Scientist: The target is the HTH-type transcriptional regulator NmtR: MGHGVEGRNRPSAPLDSQAAAQVASTLQALATPSRLMILTQLRNGPLPVTDLAEAIGMEQSAVSHQLRVLRNLGLVVGDRAGRSIVYSLYDTHVAQLLDEAIYHSEHLHLGLSDRHPSAG

The starting minibinder is: SDRIYAILAAAIRFAIKALELERRGVKGFDEKREKFIEKAVSLLQEGDLTPEELWDKAFEAAREILS

Backbone model:
């Protein structure tokens, strides 16, 4: 029999392999400049593929492919508007993540060196 | 979770720096991105790191990989 094959307890295993794979997929999307450019354009408001492609200088088919990946990851949502799909950020949490990450170093330069521990 | 949030924020910083380098003609980011992601996931799986420590280590990893 197993002879304690599973005898070692894992004292701190925060993620199983499925959760780790999910996080890795989201990290890959967020660490990709073209996908980040799409997300930052959508931070400014909902846009169809044609407007996104124009704004970031990519072909529509390439932007469409990137949007499918982002939608599958829960970062964007598409809503039908007639014959077009209008994309937006999935929710305010995605918008907040973008804002915090983009302005984190600016916030640190302007505020964090003088920050008081008022929260939490 | 705040720990996952910290790692995702570091990934966005990676993309910002990579975009700056791409605009200057630097190439080869697929391998560098893979290295960053492997490191970021490894850091997240270290259960004793706080969100601040995760951010600091992941941001340092991104900077070093892209340097």
């Amino acid at each position: 029999m197993g002879h304690g094959v599973e005898g070692r307890n894992r004292p701190s295993a925060p993620l199983d392999s499925q959760a780790a794979a999910q996080v890795a997929s989201t990290l890959q999307a967020l660490a990709t400049p073209s996908r980040l450019m799409i997300l930052t354009q959508l931070r400014n408001g909902p846009l169809p593929v044609t407007d996104l492609a124009e704004a970031i200088g990519m072909e529509q088919s390439a932007v469409s492919h990137q949007l499918r990946v982002l939608r599958n990851l829960g970062l964007v949502v598409g809503d039908r508007a007639g014959r077009s799909i209008v994309y937006s950020l999935y929710d305010t949490h995605v918008a907040q993540l973008l804002d915090e990450a983009i302005y984190h170093s600016e916030h640190l330069h302007l505020g964090l060196s003088d920050r008081h521990p008022s929260a939490g | 979770s705040d720990r996952i949030y910290a790692i995702l924020a570091a990934a966005i910083r990676f993309a910002i720096k990579a975009l700056e380098l791409e605009r200057r003609g630097v190439k080869g980011f697929d391998e560098k991105r893979e290295k960053f992601i492997e490191k970021a996931v490894s850091l997240l799986q270290e259960g004793d790191l706080t969100p601040e420590e995760l951010w600091d280590k992941a941001f340092e990893a991104a900077r070093e990989i892209l340097s």

Colleague: Every structure and binding change here is computed by a prediction model, not measured.

Scientist: Is predicted binding gained or reduced with the binder replacements A11->L, I16->F and Q45->M?

Colleague: Greatly reduced. Originally, binder A11 nestles against target L27, L30 and A31, I16 meets target I102, and Q45 meets target L15. The mutant has no reliable bound arrangement. Bulkier side chains may crowd the interface, but no single replacement can be blamed.

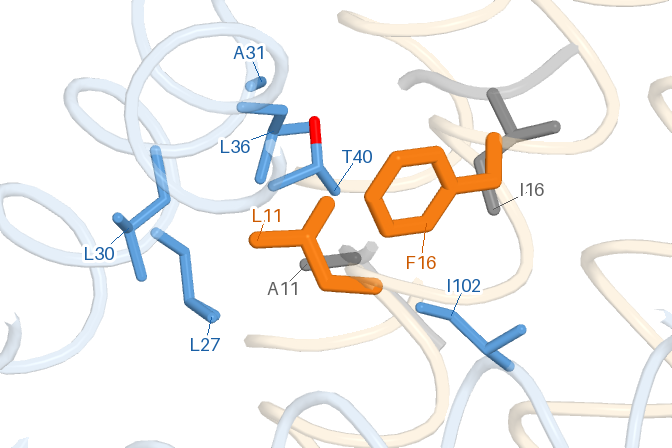
A11->L and I16->F near target L27, L30, A31 and I102, with old side chains gray, new ones orange and target residues blue. Only one of the repeated predictions is pictured each time, with dashes for its possible hydrogen bonds; a bond that most other predictions lack is treated as absent in the text.

Scientist: Is the mutant with I12->L, E22->S and Q45->D a predicted upgrade or downgrade?

Colleague: A large downgrade. Binder I12, in the first helix, normally fills a hydrophobic patch of target L30, L36, L97, L98 and A101, while E22 rests on target P33. The model cannot place this mutant convincingly, leaving the cause unresolved.

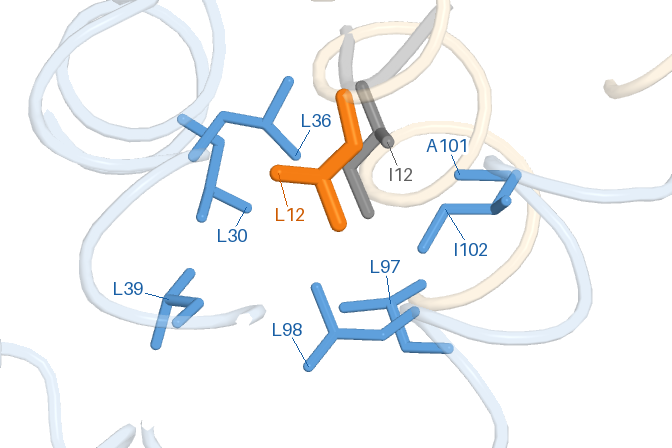
I12->L among target L30, L36, L97, L98 and A101.

Scientist: Predict the consequence of L8->M, A9->F and A15->L for target engagement.

Colleague: Probably much weaker engagement, with no dependable pose. Binder L8 starts against target T26, L27, L30 and L97, A9 grazes target L97 and A101, and A15 contacts target A31 and L36. Enlarging the alanines might hold the helix off the surface.

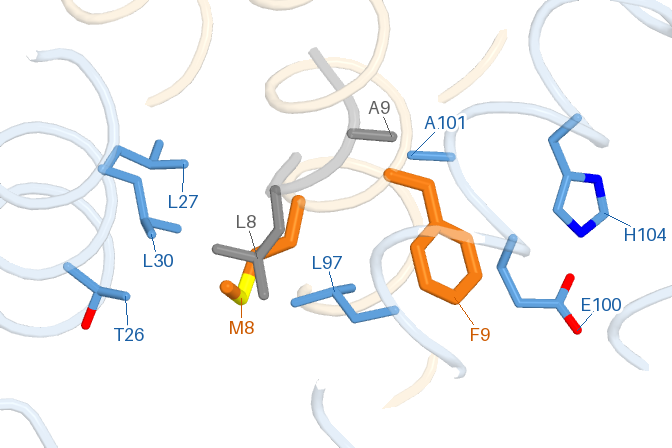
L8->M and A9->F near target T26, L30, L97 and A101.

Scientist: If we introduce L8->M alone, should we expect improvement?

Colleague: Yes, improvement is expected, and this becomes the running best. Binder M8 keeps target T26, L30 and L97 but releases L27. Flexible methionine may fit more comfortably, though the contacts alone don't explain the gain. The previous failure therefore seems to involve the alanine replacements.

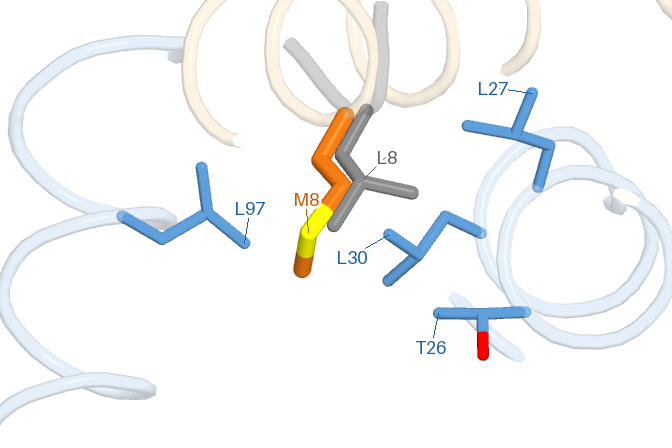
L8->M beside target T26, L27, L30 and L97.

Scientist: Does A11->V damage the interface of that running best?

Colleague: Yes, predicted binding suffers badly, and no trustworthy complex emerges. Alanine's methyl group fits against target L27, L30 and A31, apparently leaving too little room for branched valine.

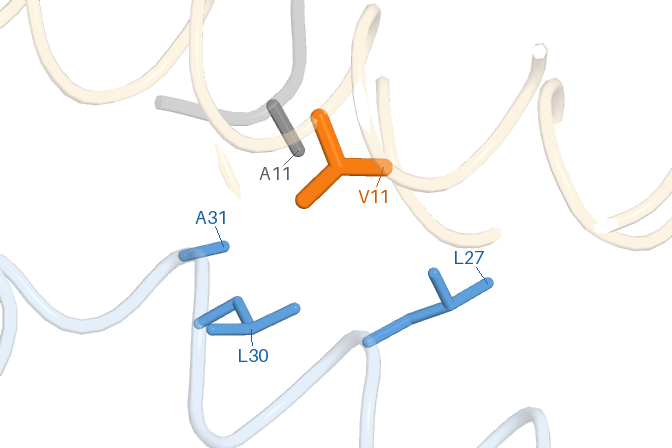
A11->V facing target L27, L30 and A31.

Scientist: Is L44->M a gain-of-affinity replacement?

Colleague: No, predicted affinity falls sharply. Binder L44, in the second helix, touches target L15 and V23, whereas methionine retains only L15. Leucine's branched tip may be what bridges them.

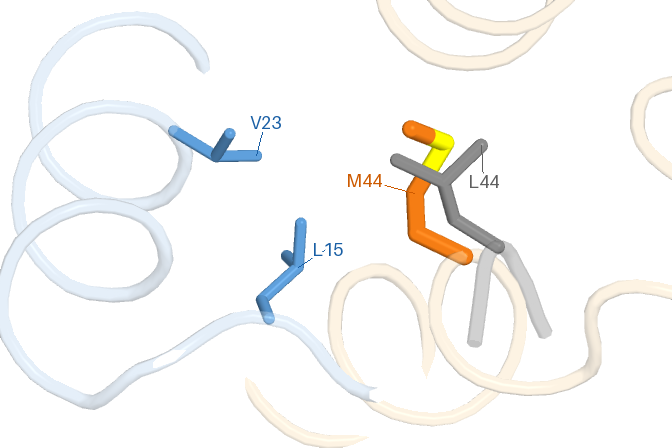
L44->M near target L15 and V23.

Scientist: Is binding gained or reduced with I37->V?

Colleague: Gained, in the prediction, so the running best now carries M8 and V37. Valine still meets target A24, L27 and Q28 from the second helix. Elsewhere, binder W55 picks up target H104, while binder R13 loses its hydrogen bond to target A101's backbone and binder I16 leaves target I102. The shorter side chain may let the binder settle differently.

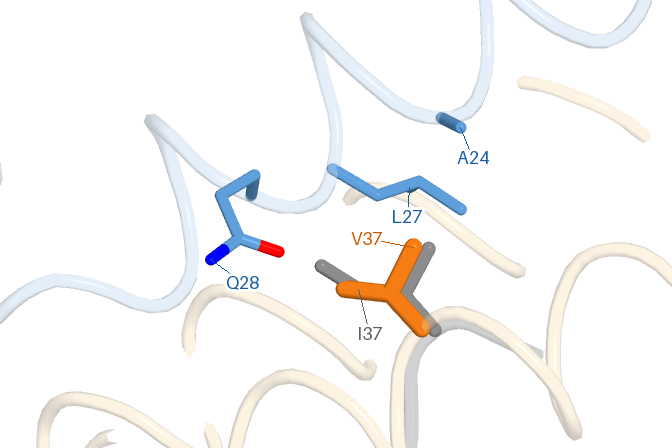
I37->V against target A24, L27 and Q28.

Scientist: Is F14->L an upgrade or a downgrade?

Colleague: A steep predicted downgrade, without a credible docking position. Binder F14 packs only against target A31, which hardly explains so large a loss. Its ring might also brace the binder's own helices.

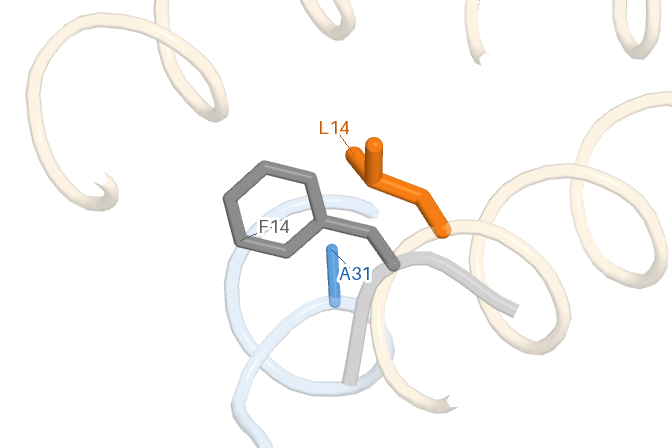
F14->L next to target A31.

Scientist: What do you predict for engagement with R33->N?

Colleague: Probably far weaker engagement. Binder R33 lies against target Q28 and A31. Asparagine trades that packing for hydrogen bonds to their backbones and to target T32, and binder I16 regains target I102. The new bonds seemingly cannot replace a longer side chain's nonpolar surface.

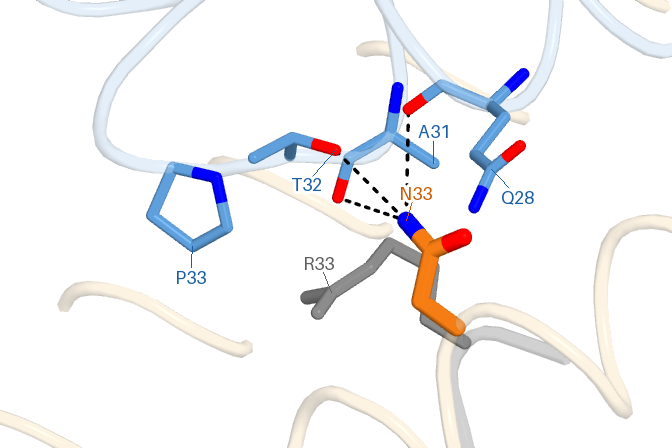
R33->N near target Q28, A31 and T32.

Scientist: Should we expect improvement from A11->L, E34->T and W55->S?

Colleague: No, expect a severe decline, with no well-defined complex. Binder E34 only brushes target Q28, and W55 rests on target H104. Crowding at position 11 would fit the valine result, but removing the large tryptophan could also matter.

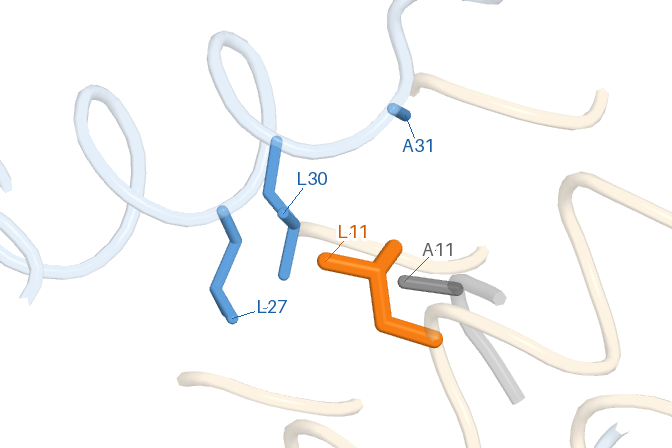
A11->L beside target L27, L30 and A31.

Scientist: Can you tell me whether D48->V damages the interface?

Colleague: No, binding likely holds, and the running best stays. This binder loop position goes from no lasting contact to touching target P11. Binder R13 and Q45 gain hydrogen bonds to the backbones of target A101 and L15, respectively, and binder I16 recovers target I102, but W55 loses target H104. The reshuffling brings no clear advantage.

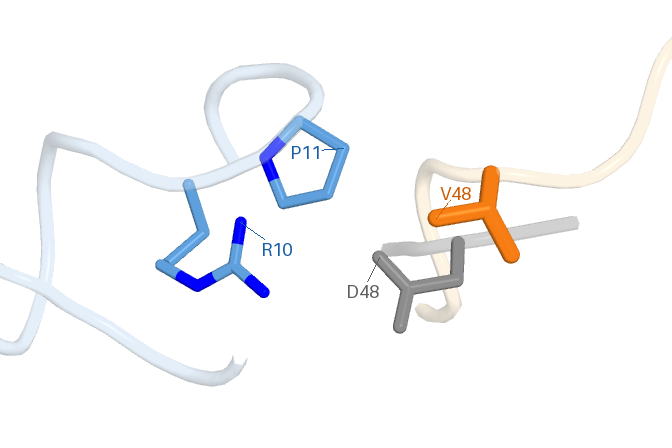
D48->V near target R10 and P11.

Scientist: Do M8->F, I16->L and R33->L together raise affinity?

Colleague: No, predicted affinity is about the same, so none is kept. Binder F8 adds target L27 to methionine's contacts, position 16 loses its faint touch on target L36, and L33 preserves packing on target Q28 and A31. Binder A9 reaches target H104 and S105, while binder I12 exchanges target L30, L97 and L98 for I102. Gains and losses may cancel, but leucine's tolerance at 33 suggests packing matters there more than charge.

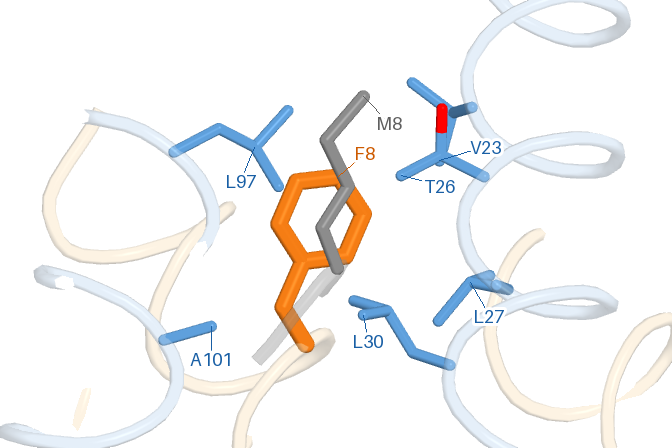
M8->F among target T26, L27, L30 and L97.

Scientist: Is binding gained or reduced with A11->S, L19->T and L44->F?

Colleague: Heavily reduced, by prediction, and the pose becomes uncertain. Serine puts a hydroxyl where binder A11 faces nonpolar side chains, threonine shortens L19, which contacts target P33 and M37, and phenylalanine enlarges L44 beside target L15 and V23. Any could contribute.

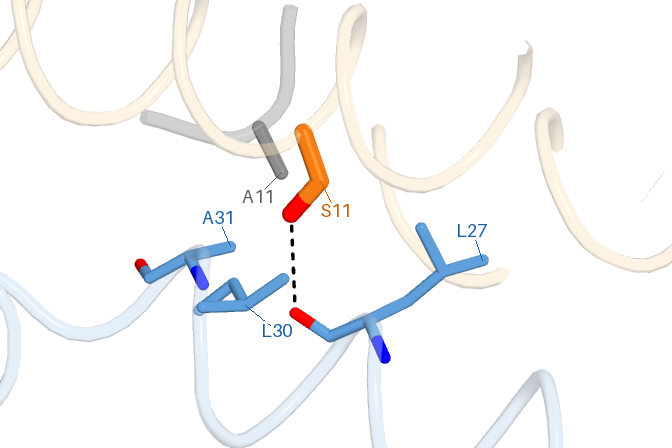
A11->S facing target L27, L30 and A31.

Scientist: Upgrade or downgrade for V41->A?

Colleague: A predicted downgrade. Binder V41 covers target A24, whereas alanine merely skims target L27. Binder I16 regains target I102, and W55 loses target H104. This trimming probably leaves a gap beneath the second helix.

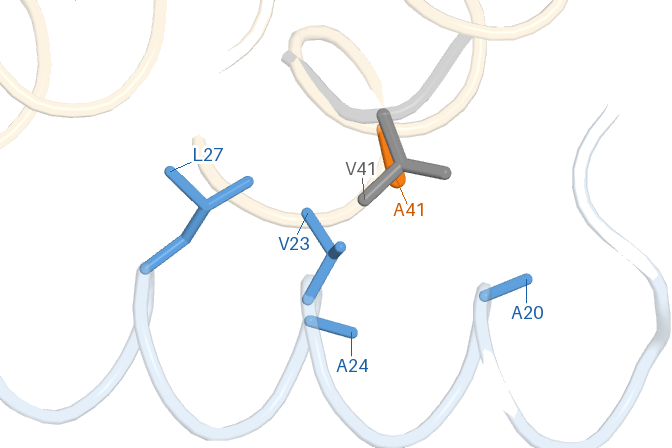
V41->A near target A24 and L27.

Scientist: Predict the consequence of I12->L by itself.

Colleague: Probably weaker engagement. Leucine keeps target L30, L97, L98 and A101 but misses L36, even as binder A15 and A18 gain target T32 and P33, respectively. The two side chains are isomers, so this patch apparently cares where the branch sits.

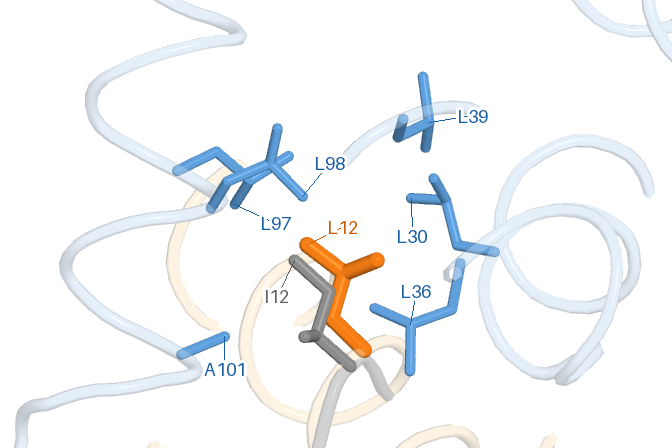
I12->L amid target L30, L36, L97, L98 and A101.

Scientist: If we introduce Y5->F, A9->K and L19->G, should the binder improve?

Colleague: Yes, improvement is expected, and all three join the running best. Binder Y5 packs on target L97, while F5 also reaches target Q96 and E100. Where A9 made only glancing contact, K9 lies along target L97, E100, A101 and A119, forms a salt bridge with E100 and hydrogen-bonds to S118's backbone. Binder G19 gives up target M37 and scarcely reaches P33. Lysine suits this partly nonpolar, partly acidic spot, but its share of the gain isn't isolated.

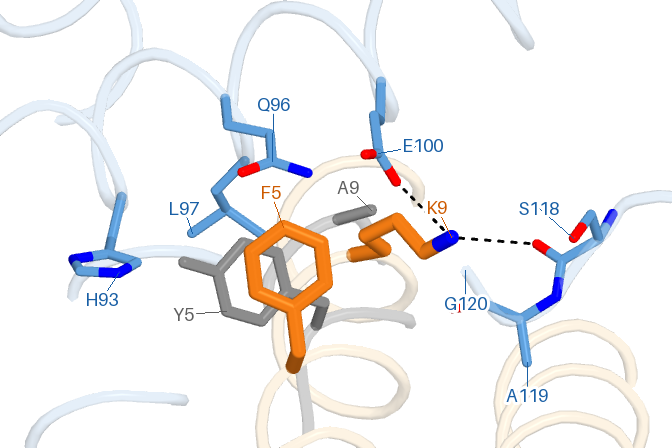
Y5->F and A9->K near target Q96, L97, E100, S118 and A119.

Scientist: Does P51->I damage the interface?

Colleague: No, binding likely holds, and the running best is unchanged. Binder P51, in the third helix, only grazes target A119, and isoleucine makes no persistent contact, so little seems at stake.

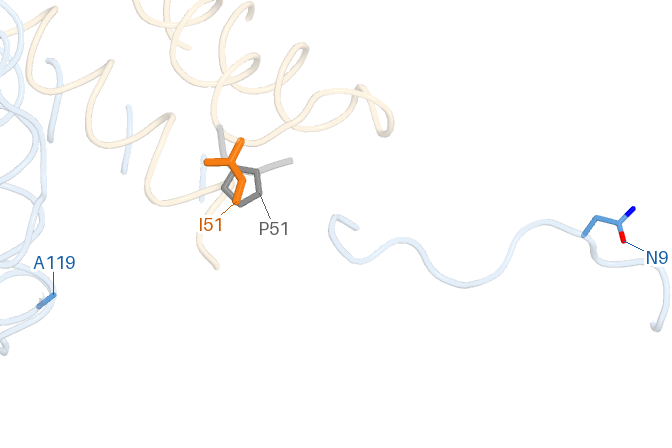
P51->I near target N9 and A119.

Scientist: Which design is best overall?

Colleague: The one carrying Y5->F, L8->M, A9->K, L19->G and I37->V, predicted with a confident interface and far better binding than the start: SDRIFAIMKAAIRFAIKAGELERRGVKGFDEKREKFVEKAVSLLQEGDLTPEELWDKAFEAAREILS

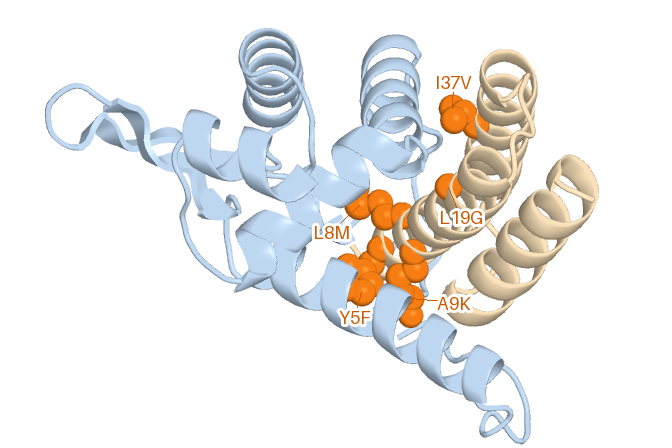
The final complex, with the target pale blue, the binder pale orange and side chains that differ from the start as orange spheres.

Scientist: What does this target want from a binder?

Colleague: The predictions favor closely fitted, nonpolar side chains against target L27, L30, A31, L36 and L97. On the binder's first helix, that means flexible methionine at 8, tiny alanine at 11, isoleucine at 12 and an aromatic ring at 14. Phenylalanine at 5 and lysine at 9, beside target E100, are favored as a package with glycine at 19.

On the second helix, they favor a side chain at 33 long enough to pack on target Q28 and A31, valines at 37 and 41 over target A24, and leucine at 44 against target L15 and V23. They argue against enlarging 11, putting asparagine at 33, shrinking 41, or assuming that similar hydrophobic residues are interchangeable at 12, 14 and 44.